The target is a family I36 peptidase inhibitor from Micrococcaceae.

Target sequence: MRVFKAGLMTVAAAFAGIAGVATPAQAATGWDRCEVGYFCAFTGPNGTGVIAQYKVGDPDLSDGIGPTGMDDNIESIWNRTGSMWAVHRQIGGQQGWAMGAGAKLGYLGDFANRISVITRY

Starting minibinder sequence: QEENKLVNKKEAIKEVRKIAKELMPNSPFSVKGELQDGAIQVILTIDLGDYLLPFAMPIKKKKDFKTFYKNFAKLIKFIKKNQ

All structures and changes in binding described here are computed predictions, not measurements.

The first trial makes the replacement F55Q in strand 3 of the starting binder, where Phe55 rests against target Met84, Ala98 and Gly100. The variant is predicted to bind far worse and cannot be placed reliably on the target. A polar amide is probably a poor substitute for an aromatic ring on this nonpolar patch. The starting design remains the template, meaning the best design so far, from which each variant is made and against which it is judged.

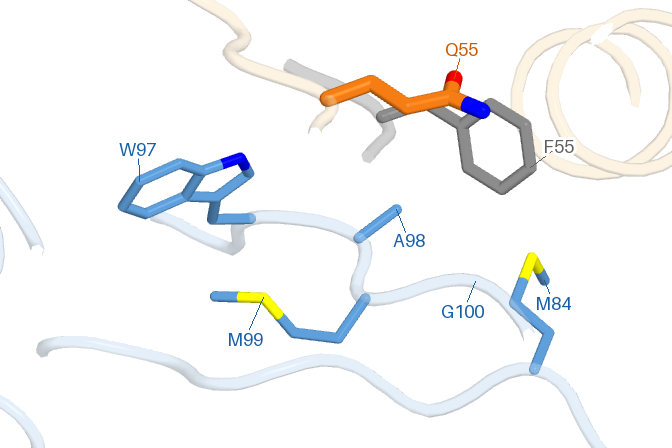
F55Q, with the old side chain in gray, the new one in orange, and target Met84, Trp97, Ala98, Met99 and Gly100 in blue. The close-ups each come from a single predicted structure, whose polar contacts are dashed; the text counts only contacts that most of the models share.

Trial 2 introduces N82Y in binder helix 2, where Asn82 only grazes target Gln94. Predicted binding is essentially unchanged, and the template is kept. The tyrosine finds no lasting contact, which suggests that this position lies too far toward the edge to use a larger side chain.

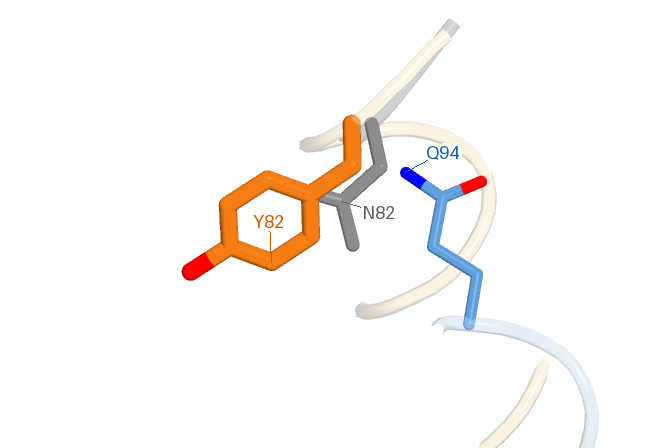
N82Y beside target Gln94.

In trial 3, D37E lengthens a binder loop residue that forms a salt bridge with target Lys104. The calculation disfavors the replacement, so Asp37 stays. Glu37 makes the same salt bridge, and the contacts alone do not explain the loss. One possibility is that the longer, more flexible side chain costs more to hold in place.

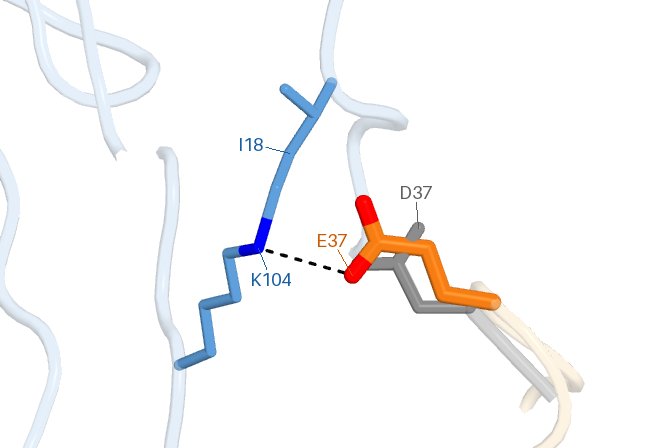
D37E with target Ile18 and Lys104, the old binder superimposed on the new pose.

Trial 4 tests L75Q in binder helix 2. Leu75 lies against target Met84 and Ala98, sharing them with binder Phe55. The replacement is predicted to diminish binding greatly and is dropped. Gln75 still touches the same residues, and binder Gln41 gains a contact with target Lys104. The likely penalty is burial of an amide, which gives up hydrogen bonds to water and receives none from a nonpolar surface.

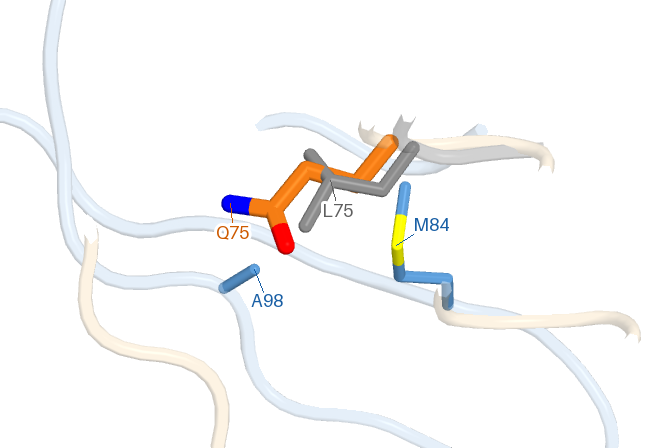
L75Q with target Met84 and Ala98.

Trial 5 places A56P in binder strand 3. Ala56 touches target Leu105, and its backbone hydrogen-bonds to the backbones of target Ala98 and Gly100. The variant ranks lower and is set aside. Pro56 contacts target Trp97, Met99, Ala103 and Leu105 and keeps the bond to Gly100, but loses the one to Ala98. Proline has no backbone NH to donate, and wider packing apparently cannot make up for the interrupted strand pairing.

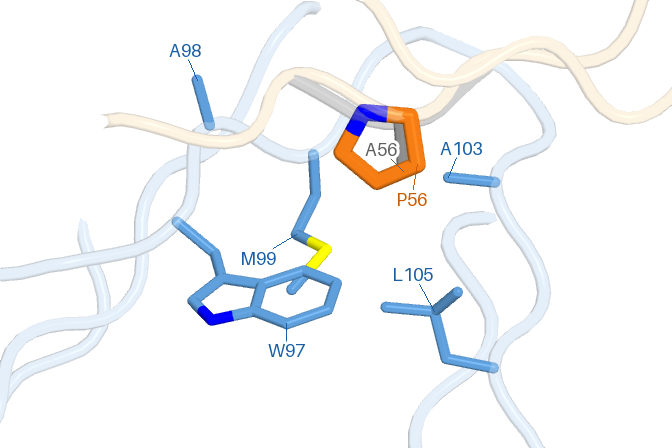
A56P among target Trp97, Ala98, Met99, Ala103 and Leu105.

In trial 6, D50T alters a binder loop residue that has no persistent contact with the target. The variant ranks about level with the template, which is retained. Thr50 also makes no lasting contact, so the charge here probably matters little. Elsewhere, binder Pro58 loses touch with target Ala103.

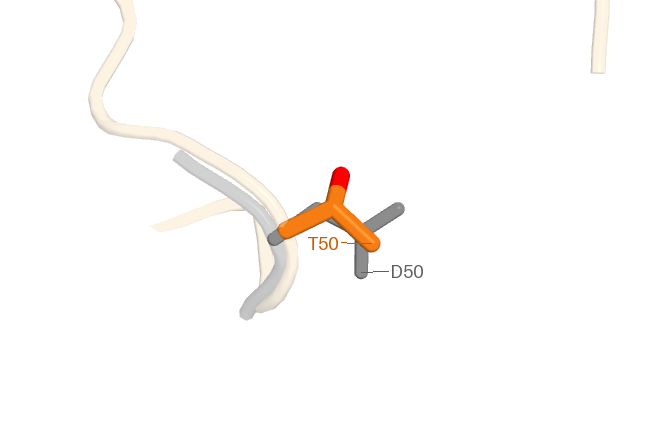
D50T, with no target residue near enough to be shown.

Trial 7 makes F78N in binder helix 2, where Phe78 leans on target Tyr121. The calculation shows no real preference, and the template stands. Asn78 also touches Tyr121, suggesting that this contact does not depend on an aromatic ring in the binder.

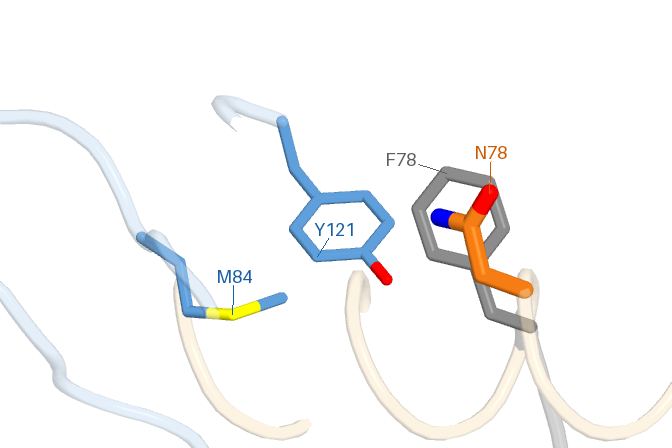
F78N near target Met84 and Tyr121.

Trial 8 introduces P54W in binder strand 3. Pro54 sits against target Trp97 and shares a backbone hydrogen bond with target Ala98. The result is a poorer predicted binder, so Pro54 is kept. Trp54 nevertheless preserves those interactions, reaches target Gln95 and Phe111, and adds a backbone bond to target Gly96. Binder Gln36 gains target Lys104, while binder Ala56 trades target Leu105 for Trp97. The bulky indole may shift the seating of the strand, although the contacts give no clear explanation.

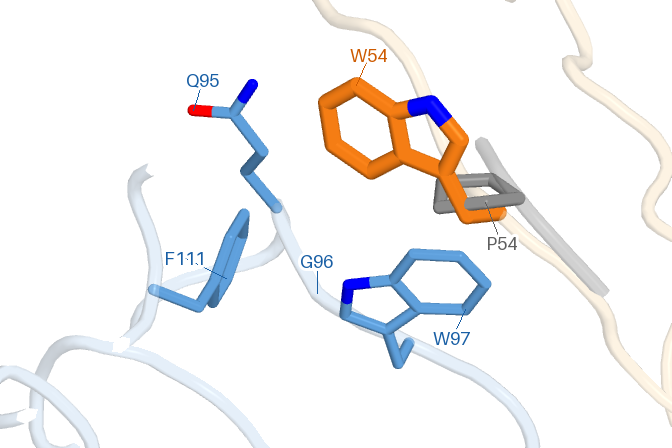
P54W with target Gln95, Gly96, Trp97 and Phe111.

In trial 9, F78E puts a carboxylate in place of the helix 2 ring that touches target Tyr121. This variant is predicted to bind better and becomes the template. Glu78 still lies against Tyr121, and binder Pro58 loses its contact with target Ala103. No new salt bridge or hydrogen bond to the target appears, so the contacts leave the gain unexplained.

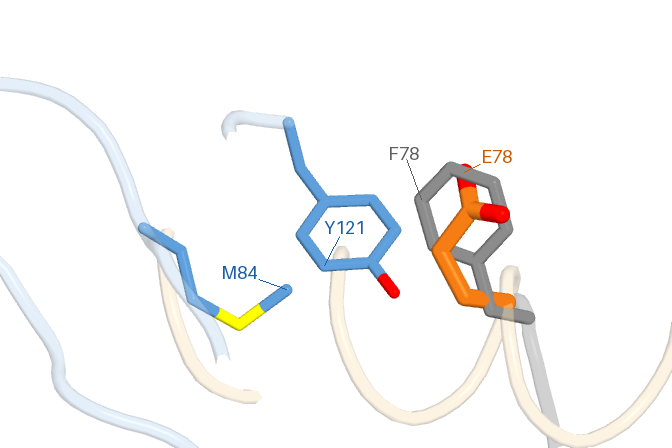
F78E near target Met84 and Tyr121.

Trial 10 tests N71F in binder helix 2. Asn71 touches target Met84 and hydrogen-bonds to the target backbone at Met84 and Ala101. The replacement is favored by the calculation and joins F78E in the template. Phe71 gives up the hydrogen bonds but covers target Ser83, Met84, Gly100 and Ala101. Binder Gln36 and Gln41 now meet target Lys104, binder Ile43 meets target Leu105, and binder Phe55 loses target Gly100. A larger side chain may span the gap to the target loops more easily than asparagine.

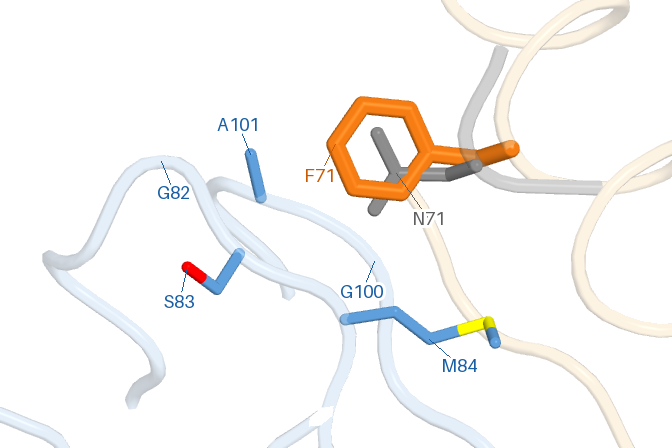
N71F among target Gly82, Ser83, Met84, Gly100 and Ala101.

Trial 11 combines A56T/M57H/P58M in binder strand 3. In the template, Ala56 pairs with the target backbone and touches target Leu105, while Met57 and Pro58 lie on target Gly100 and Gly102, respectively. Predicted binding hardly moves, and the set is not adopted. Thr56 keeps the pairing, hydrogen-bonds to target Trp97 and touches Ala103 instead of Leu105. His57 covers target Gly100 and Ala101, and Met58 stays on Gly102 while adding a backbone bond to Ala101. Among other shifts, binder Ile43 loses target Trp97 and Leu105. Gains and losses may cancel, but the individual effects cannot be separated.

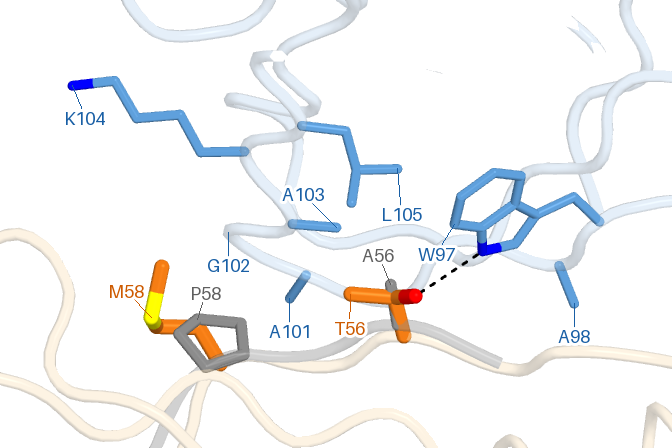
A56T and P58M with target Trp97, Ala98 and Ala101 through Leu105.

In trial 12, F71Q replaces the helix 2 ring that covers target Ser83, Met84, Gly100 and Ala101. The two designs rank about equally, so the template keeps Phe71. Gln71 touches Met84 and hydrogen-bonds to the target backbone at Gly82 and Ala101. Binder Phe55 gains contact with Met84 and Gly100, while the contacts acquired by binder Gln36, Gln41 and Ile43 in trial 10 disappear. Glutamine and phenylalanine both extend farther than asparagine, so reach may matter more here than aromatic character.

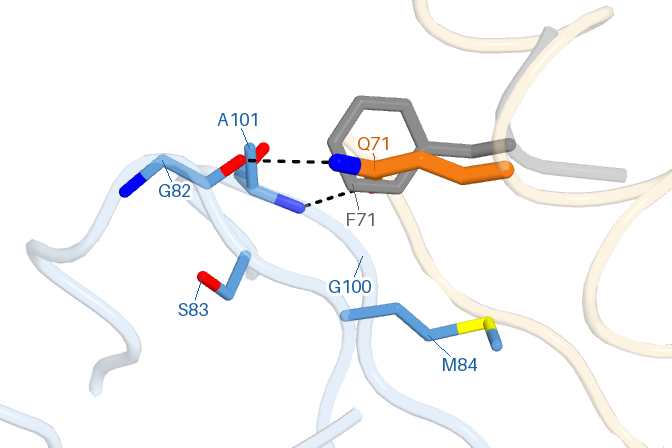
F71Q among target Gly82, Ser83, Met84, Gly100 and Ala101.

Trial 13 makes E78V in binder helix 2, where Glu78 touches target Tyr121. The replacement is predicted to be about neutral, and Glu78 stays. Val78 maintains the contact, and binder Phe55 regains target Gly100. Because valine does about as well in this template, negative charge alone is unlikely to explain the earlier gain from glutamate.

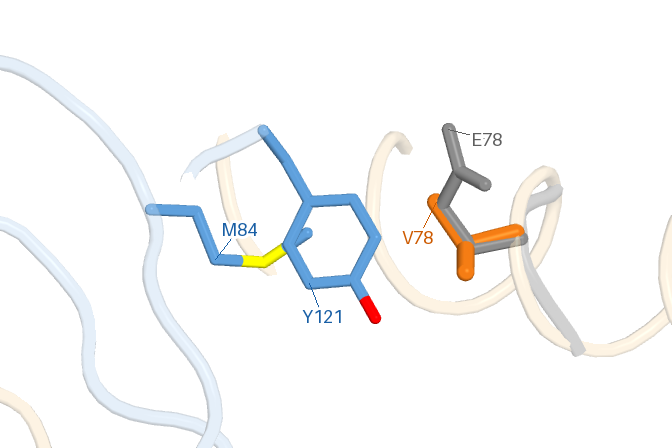
E78V near target Met84 and Tyr121.

Trial 14 combines Q41L/F71Q/K74L. Gln41, in binder strand 2, touches target Lys104 and hydrogen-bonds to its backbone. In helix 2, Phe71 covers target Met84 and the nearby loops, and Lys74 lies against target Met84 and Tyr121. The combination is predicted to boost binding and becomes the template. Leu41 now meets target Leu105, Leu74 rests on Met84, and Gln71 repeats its contacts from trial 12. Binder Gln36 takes up the bond to the Lys104 backbone, binder Tyr51 and Phe55 gain target Gln94 and Met84, respectively, and binder Ile43 loses target Trp97 and Leu105. Since F71Q alone is neutral, placing leucine against nonpolar side chains is a plausible source of the gain, but neither leucine is tested separately.

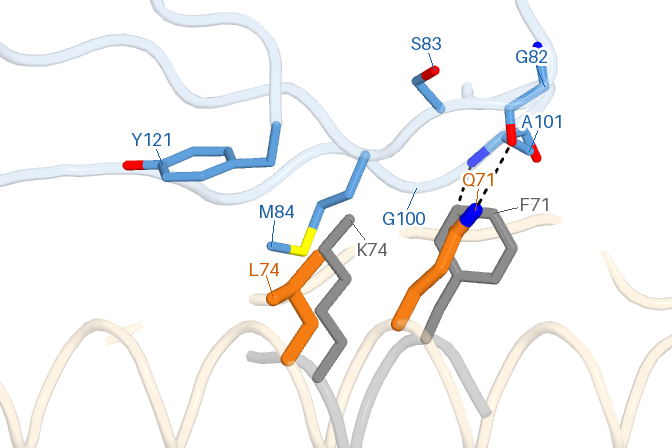
F71Q and K74L with target Gly82, Ser83, Met84, Gly100, Ala101 and Tyr121.

In trial 15, F55D replaces the strand 3 ring that lies on target Met84, Ala98 and Gly100. The variant ranks far lower and is discarded. As with glutamine at this position, no reliable bound arrangement emerges. Aspartate removes the ring's nonpolar surface and would probably be costly to bury.

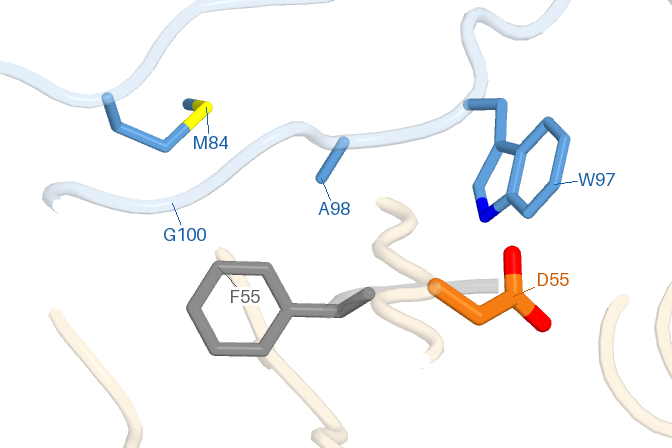
F55D with target Met84, Trp97, Ala98 and Gly100.

Trial 16 tests L53F in binder strand 3, where Leu53 just brushes target Gly96. Predicted binding is much the same, and the template is unchanged. Phe53 spreads over target Gly96, Trp97 and Ala98, and the backbone of binder Asn82 gains a hydrogen bond to target Gln94. Why the added contacts bring no advantage is unclear.

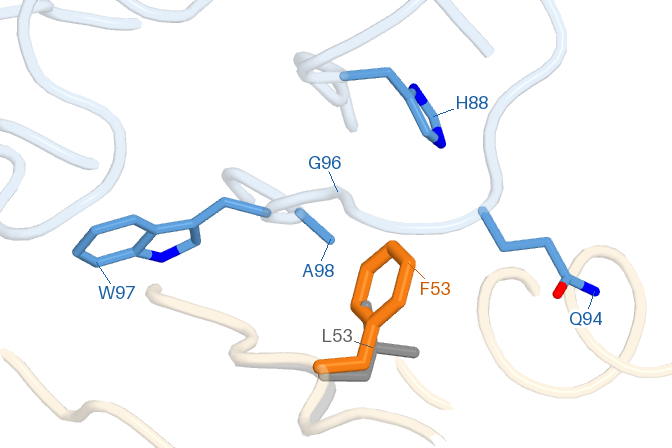
L53F with target His88, Gln94, Gly96, Trp97 and Ala98.

The best design overall is the template from trial 14. It carries Q41L/N71Q/K74L/F78E relative to the starting binder and is predicted to bind far better, with a confidently modelled interface.

Final sequence: QEENKLVNKKEAIKEVRKIAKELMPNSPFSVKGELQDGAILVILTIDLGDYLLPFAMPIKKKKDFKTFYKQFALLIKEIKKNQ

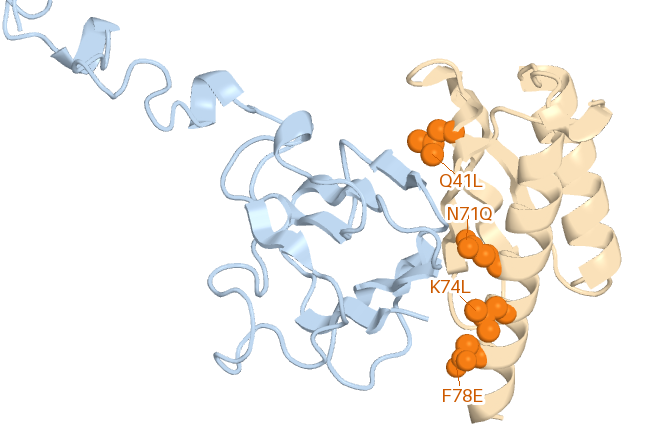
The final complex, with the target in pale blue, the binder in pale orange and the side chains that differ from the start as orange spheres.

Against this target, the predictions favor a binder whose strand 3 pairs with the target backbone at Ala98 and Gly100, and whose Phe55 and Leu75 cover the nonpolar patch at target Met84 and Ala98. Polar replacements at binder positions 55 and 75 cause the largest predicted losses and are the chief thing to avoid. Along the paired strand, compact Pro54 is preferred to tryptophan, and position 56 appears to need a backbone NH, which argues against proline there. Binder Asp37 is preferred to glutamate for the salt bridge with target Lys104.

Around this core, the calculation favors a side chain longer than asparagine at binder position 71, with phenylalanine and glutamine about equal. Binder Leu41 and Leu74, facing target Leu105 and Met84, are favored as a set with Gln71. Beside target Tyr121, binder position 78 needs no ring: glutamate ranks above phenylalanine, and valine about matches glutamate. The replacements tried at binder positions 50, 53 and 82 make little difference, and added contacts do not by themselves make a better predicted binder.